Biochemist: What surface does the binder cover on this DDE-type integrase/transposase/recombinase from the Bacteroidota/Chlorobiota group?

The target is: MWATDITYIPMKNGFMYLMAIIDLYSRYVVHWSVSNSMEAEWCTKVFKEAVERQGAPKILNTDQGSQFTSEVFSKAVLAHSQLSMDGKGRATDNAFIERLWRTVKYEKVYLEPPTDGVHLYHILHSFFDEYNHKRRHNSIEDDRPKDRYFSCNPPRNNQVRAA

The starting 79-residue minibinder is: MSKYEKYLKEYLKELEKPAKSLKEYLELADKEFDKLVDFLKKNPAEDPEEDKEVMRLFKEAMKNEGQIFIDFLKRLKKQ

Structural biologist: A mostly helical stretch. On the target, a loop around Gly87 leads into Arg90 through Ala95, then charged Glu98, Arg99 and Arg102, then a more hydrophobic patch of Tyr106, Tyr110 and Leu111. Its Asp5 and Asp63 lie alongside. The binder lays its second and third helices across this surface. All structures and binding outcomes here are computed predictions, not measurements.

Biochemist: A quick check on binder mutations Leu40 to His and Phe69 to Leu: gain, loss, or wash?

Structural biologist: A large predicted loss, with no reliable bound structure. Leu40 only grazes the target, whereas Phe69 rests against target Tyr106 and Tyr110. Losing that ring may be the cost, but neither mutation is isolated.

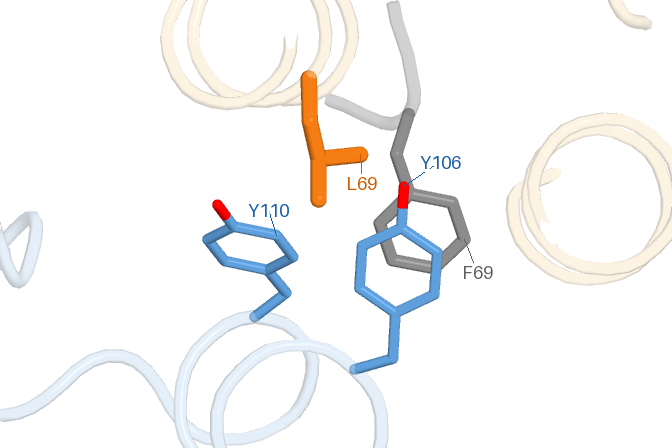
Binder Phe69 to Leu, with the old side chain gray, the new one orange, and target Tyr106 and Tyr110 blue. Throughout, dashed lines are the polar contacts of just the one model drawn; the description keeps to bonds found in a majority of the models.

Biochemist: Back on the starting design, is binding impaired by Asp34 to Glu, Asp51 to His, Val54 to Lys and Ile70 to Pro?

Structural biologist: Yes, severely, in the prediction, and the placement becomes uncertain. Binder Asp34 and Asp51 originally form salt bridges with target Arg99 and Arg90, respectively. Histidine removes one of those negative charges, and proline could distort the third helix where it meets target Tyr110.

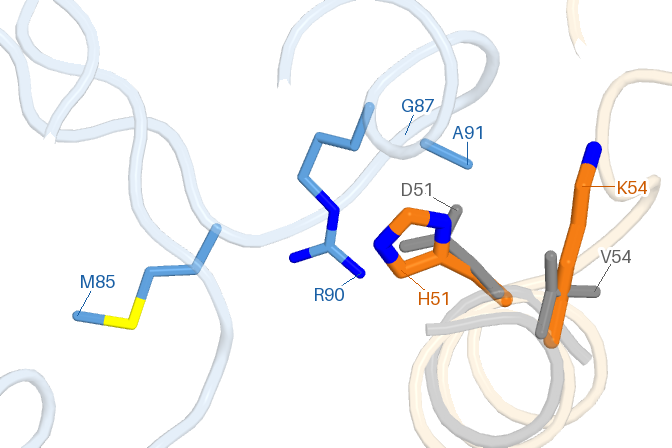
Binder Asp51 to His and Val54 to Lys, overlaid on the earlier pose near target Arg90 and Ala91.

Biochemist: Classify Tyr25 to Val, Leu40 to Phe, Lys59 to Leu and Glu65 to Ile: enhancing, neutral, or detrimental?

Structural biologist: Strongly detrimental, as modelled, leaving no convincing complex. Binder Lys59 ordinarily pairs with target Asp5 and Asp63, and binder Glu65 with target Arg102. Hydrophobic replacements cannot make those salt bridges, which probably contributes.

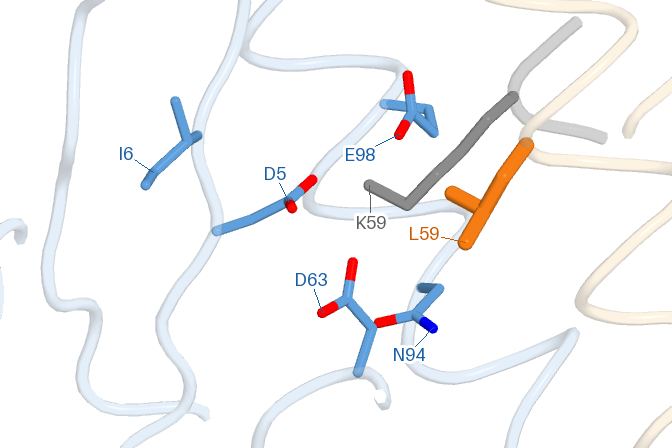
Binder Lys59 to Leu near target Asp5, Asp63 and Glu98.

Biochemist: If we swap in Lys41 to Met and Asp51 to Ser, does the binder hold on any differently?

Structural biologist: Yes, its predicted hold weakens. Met41 still lies against target Thr92. Ser51 trades packing and a salt bridge with target Arg90 for a hydrogen bond to the target's Gly87 backbone, perhaps a poor exchange.

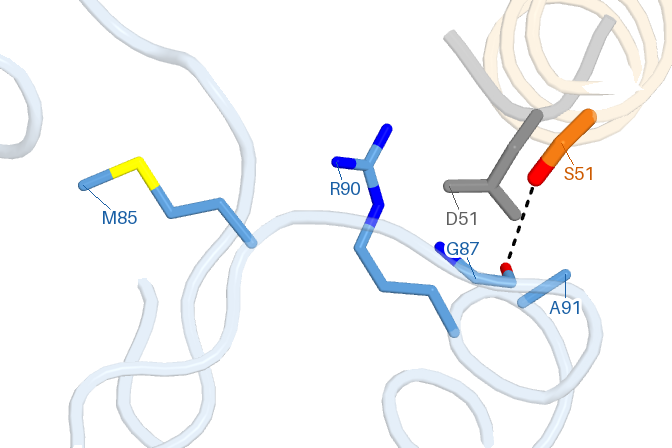
Binder Asp51 to Ser near target Gly87 and Arg90.

Biochemist: Consider Tyr25 to Phe, Ala29 to Arg, Phe33 to Leu and Glu65 to Met. Do they raise, lower, or preserve binding?

Structural biologist: They sharply lower predicted binding, and no clear docking emerges. Binder Ala29, Phe33 and Glu65 all contact target Arg102 beforehand. Adding a positive charge there while removing a negative one plausibly repels it.

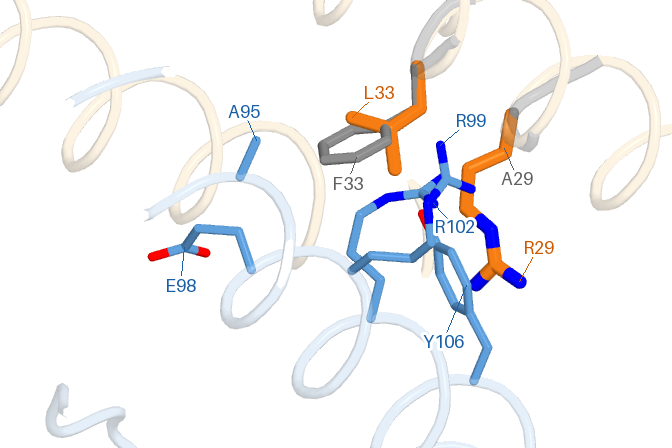
Binder Phe33 to Leu and Ala29 to Arg, overlaid on the earlier pose near target Arg99 and Arg102.

Biochemist: Leu40 to Asp, Lys41 to Ala, Met55 to Glu and Phe58 to Leu: gain, loss, or wash?

Structural biologist: A computed loss. Asp40 touches target Thr92 and Leu58 meets target Ala91, Thr92 and Ala95, but Ala41 and Glu55 make no lasting contact. Salt bridges to target Arg90 and Asp5 also disappear, so the new packing may not compensate.

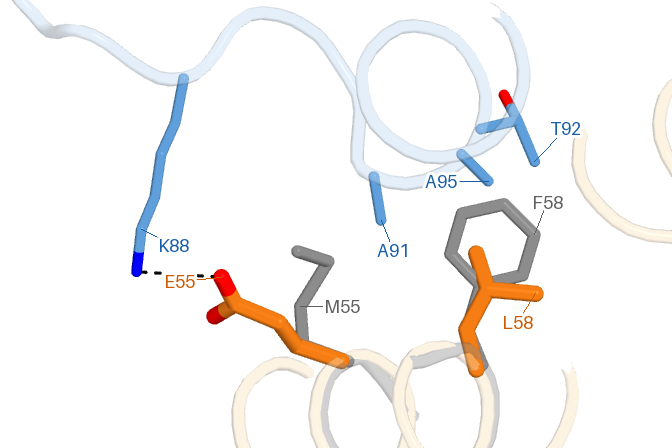
Binder Phe58 to Leu and Met55 to Glu near target Ala91, Thr92 and Ala95, with the old binder overlaid on the new pose.

Biochemist: Is binding impaired by Ala29 to Glu, Phe33 to Asn, Gly66 to Trp and Leu73 to Val?

Structural biologist: Yes, heavily, by prediction, with no trustworthy structure to inspect. Smaller residues at binder positions 33 and 73 could give up packing on the target's arginines and hydrophobic patch, while tryptophan might crowd target Tyr110.

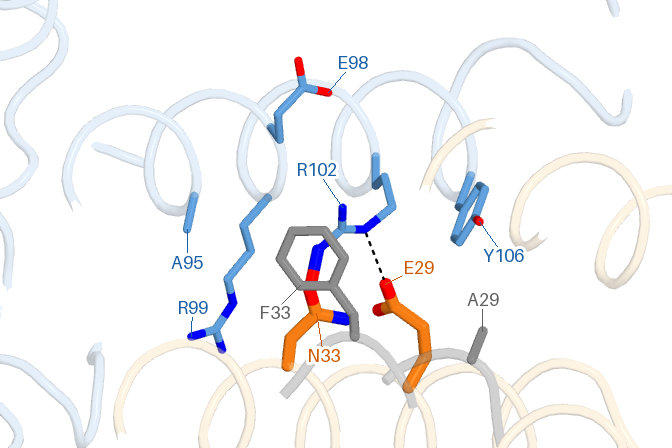
Binder Phe33 to Asn and Ala29 to Glu near target Glu98, Arg99 and Arg102.

Biochemist: How would you classify Phe33 to Met with Glu65 to Asp?

Structural biologist: Enhancing, as predicted, so this becomes the best design so far. Met33 stays against target Arg99 and Arg102 but leaves Glu98. The shorter Asp65 keeps the salt bridge to target Arg102 and the hydrogen bond to target Tyr106. New hydrogen bonds link binder Tyr11 to target Arg102, and binder Asp51 to the target's Arg90 and Ala91 backbone. The pair may let the helices settle better.

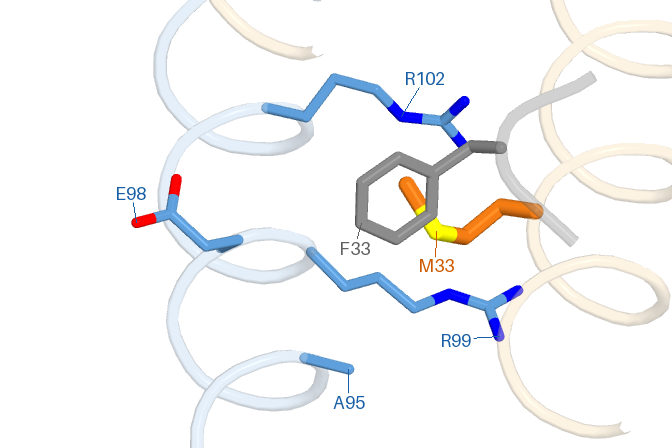
Binder Phe33 to Met near target Glu98, Arg99 and Arg102.

Biochemist: If we add Pro48 to Glu and Met55 to Asn to that design, does it hold on differently?

Structural biologist: Yes, it is expected to lose grip. Binder position 48 remains peripheral. Asn55 hydrogen-bonds to target Asn94 but gives up methionine's packing on it and on Arg90, and binder Lys59 parts from target Asp5. Those losses may outweigh the new bond here.

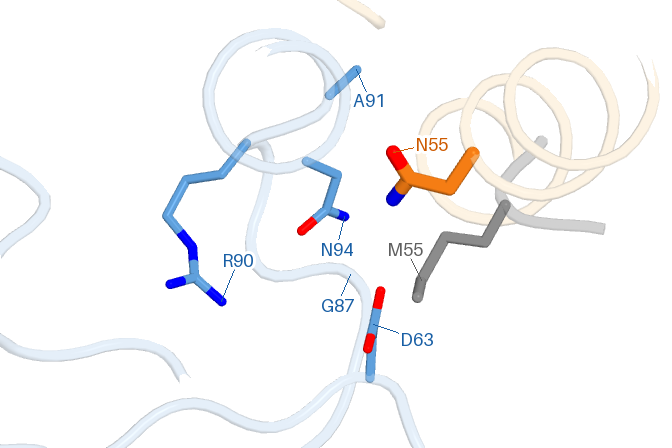
Binder Met55 to Asn near target Arg90, Ala91 and Asn94.

Biochemist: Consider instead Ala29 to Gln, Asp34 to Leu, Glu46 to Arg and Phe58 to Met. Is binding raised, lowered, or preserved?

Structural biologist: Greatly lowered in the prediction, without a dependable binding position. Leucine cannot replace Asp34's salt bridge to target Arg99, and Arg46 puts a positive charge in the binder loop near target Lys88. Either could hurt.

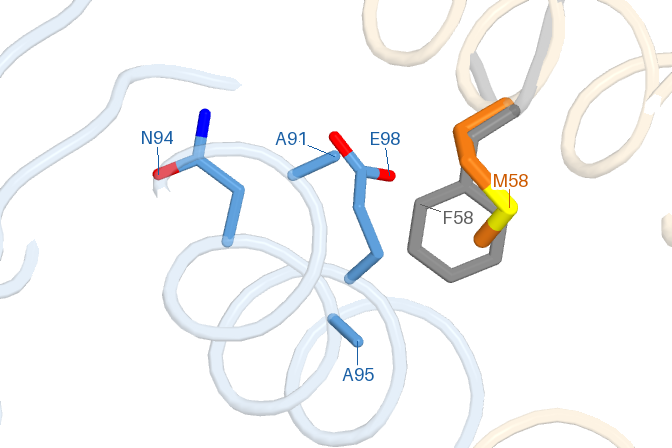
Binder Phe58 to Met, overlaid on the earlier pose near target Ala95 and Glu98.

Biochemist: A quick check on Tyr25 to Phe and Phe69 to His: gain, loss, or wash?

Structural biologist: A large modelled loss, and the complex is unresolved. Both original rings lean on target Tyr106, with Phe69 also covering target Tyr110. Histidine may be too polar there, though Tyr25's missing hydroxyl could matter too.

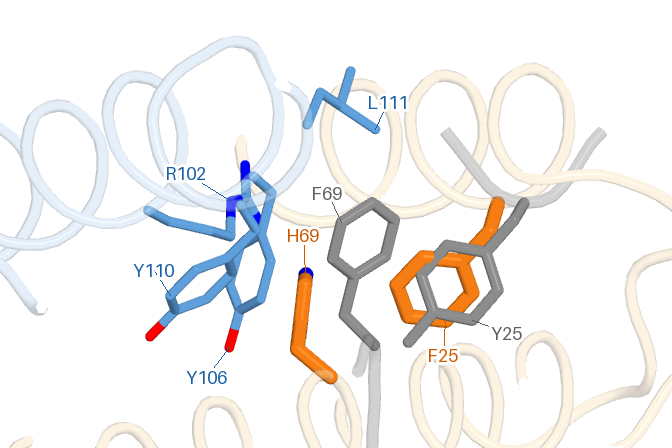
Binder Phe69 to His and Tyr25 to Phe near target Tyr106 and Tyr110.

Biochemist: Is binding impaired by Leu15 to Ile, Leu40 to Ile, Met55 to Tyr and Asp65 to Glu?

Structural biologist: Yes, predicted binding falls steeply. Tyr55 keeps methionine's partners, but binder Asp51 loses packing and backbone bonds around target Arg90 and Ala91. Ile40 drops a backbone hydrogen bond with target Thr92, and Glu65 the bond to target Tyr106. Glutamate makes that bond in the starting design, so I suspect an overall shift, which a new salt bridge to target Glu98 fails to offset.

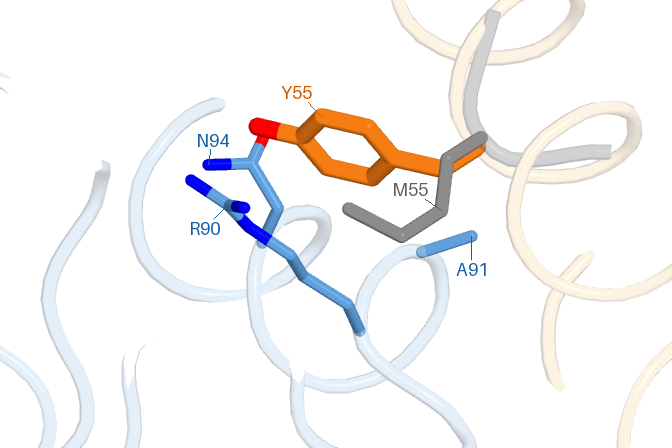
Binder Met55 to Tyr near target Arg90, Ala91 and Asn94, with the old binder overlaid on the new pose.

Biochemist: Classify Leu40 to Tyr with Phe69 to Asn: enhancing, neutral, or detrimental?

Structural biologist: Highly detrimental, as computed, with no settled arrangement. Leu40 sits against target Thr92 in the best design so far, and tyrosine may fit poorly there. Small, polar asparagine probably cannot cover the target's tyrosines as Phe69 does.

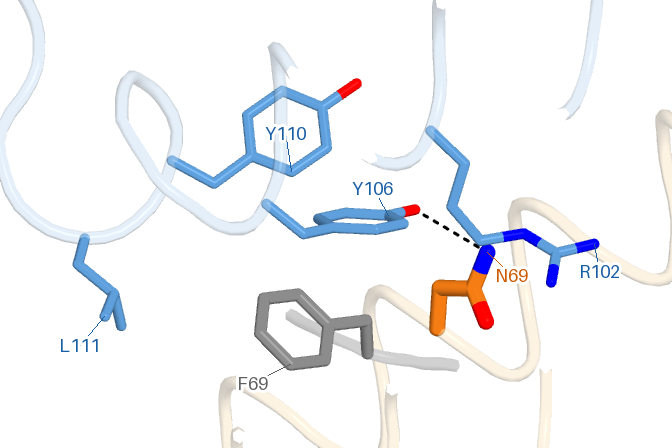
Binder Phe69 to Asn near target Tyr106, Tyr110 and Leu111.

Biochemist: With Met33 to Tyr, Pro48 to Glu, Met55 to Asn and Phe58 to Leu, does the binder hold on differently?

Structural biologist: Yes, it is predicted to hold far better, becoming the best design so far. Tyr33 keeps the packing on target Arg99 and Arg102, adds Ala95, and hydrogen-bonds to that alanine's backbone. Asn55 hydrogen-bonds to target Asn94, Leu58 nestles against target Asn94, Ala95 and Glu98, and Glu48 stays marginal. Binder Lys59 gains target Glu98 and binder Met62 gains target Arg102, while some contacts with target Arg90 and Ala91 go.

Glu48 and Asn55 fare worse by themselves in an earlier round, so the turnaround involves Tyr33, Leu58 or both.

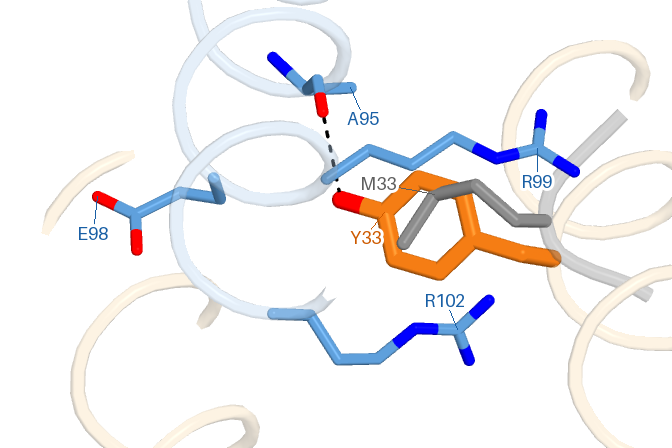
Binder Met33 to Tyr near target Ala95, Arg99 and Arg102.

Biochemist: Building on that, consider Ala29 to Gln and Lys59 to Arg. Do they raise, lower, or preserve binding?

Structural biologist: They greatly lower modelled binding. Arg59 keeps the charge but loses the salt bridges to target Asp5 and Glu98. Binder Gln29 and Tyr11 lack the earlier hydrogen bonds to target Arg102, although new backbone bonds reach target Tyr106. Size and shape seem to matter alongside charge.

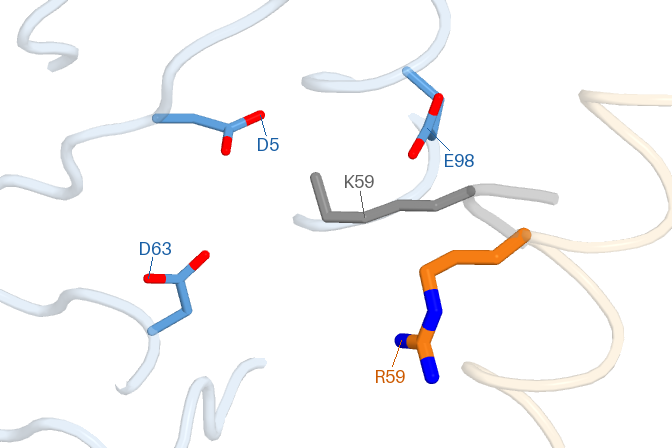
Binder Lys59 to Arg near target Asp5, Asp63 and Glu98.

Biochemist: Tyr11 to Leu, Leu26 to Glu, Leu58 to Asp and Ile70 to Tyr: gain, loss, or wash?

Structural biologist: A heavy predicted loss, with no credible docking. Asp58 would bring a negative charge beside target Glu98, and Glu26 would replace a hydrophobic contact with target Tyr106. Both are plausible causes.

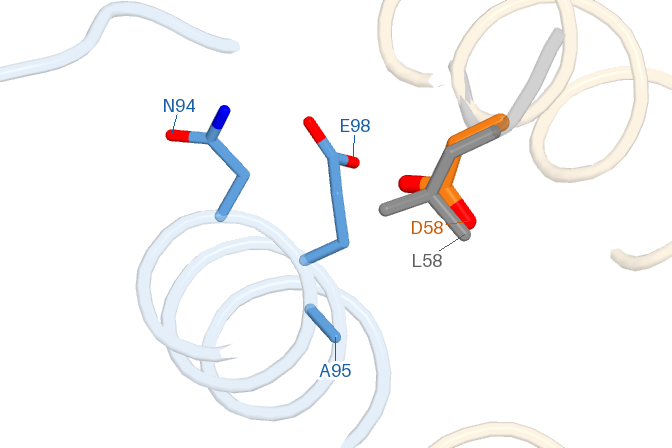
Binder Leu58 to Asp, overlaid on the earlier pose near target Asn94, Ala95 and Glu98.

Biochemist: Is binding impaired by Leu15 to Arg, Met62 to Leu, Gly66 to Phe and Leu73 to Met?

Structural biologist: Yes, it is expected to suffer badly, and the geometry is too uncertain to show why. Gly66 skims target Tyr110, so phenylalanine, like tryptophan earlier, may lack room. Branched Leu62 might also miss methionine's reach across target Glu98 and Arg102.

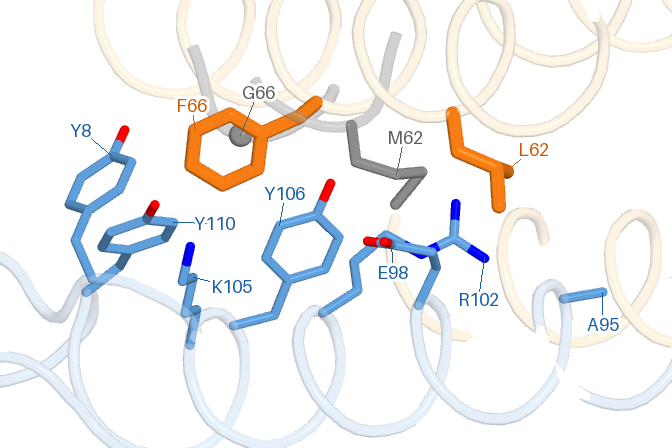
Binder Met62 to Leu and Gly66 to Phe near target Glu98, Arg102 and Tyr110.

Biochemist: How do you classify Tyr11 to Ser, Glu46 to Lys, Asp51 to Asn and Leu73 to Gln?

Structural biologist: Very detrimental to predicted affinity, with no well-defined complex. Serine is probably too short to reach target Arg102, two acidic groups vanish near target Lys88, and polar glutamine may suit target Tyr110 and Leu111 poorly.

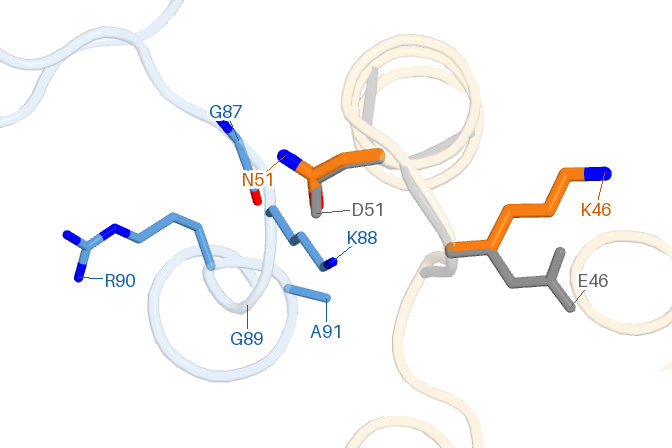
Binder Asp51 to Asn and Glu46 to Lys, overlaid on the earlier pose near target Gly87, Lys88 and Arg90.

Biochemist: Which design comes out best overall?

Structural biologist: The one carrying Phe33 to Tyr, Pro48 to Glu, Met55 to Asn, Phe58 to Leu and Glu65 to Asp. It is predicted to be far better than the start, with a confidently modelled interface.

Its sequence is: MSKYEKYLKEYLKELEKPAKSLKEYLELADKEYDKLVDFLKKNPAEDEEEDKEVNRLLKEAMKNDGQIFIDFLKRLKKQ

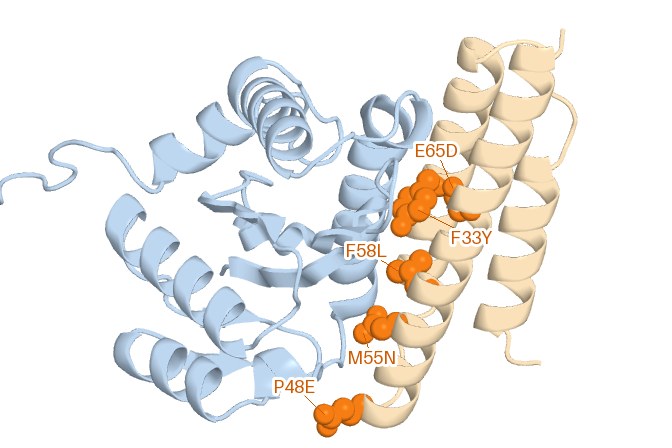
The final complex, with the target pale blue, the binder pale orange, and side chains that differ from the start as orange spheres.

Biochemist: So what does this target want from a binder?

Structural biologist: At the centre, the predictions favor binder Tyr33, whose ring packs against the target's arginines while its hydroxyl can bond to backbone. Acidic partners surround it: binder Asp30 and Asp34 for target Arg99, and binder Asp65 for target Arg102, which binder Tyr11 also hydrogen-bonds.

Along the binder's third helix, they favor Lys59 between target Asp5 and Glu98, nonpolar Leu58 and Met62 against the target helix and, in that company, Asn55 facing target Asn94. The target's Tyr106, Tyr110 and Leu111 patch suits aromatic and aliphatic cover from binder Tyr25, Leu26, Phe69, Ile70 and Leu73.

They disfavor binders that enlarge Ala29 or Gly66, replace Lys59 or Phe69, put charge into hydrophobic contacts, or place proline mid-helix. Every round combines mutations, so these single-position preferences remain inferences.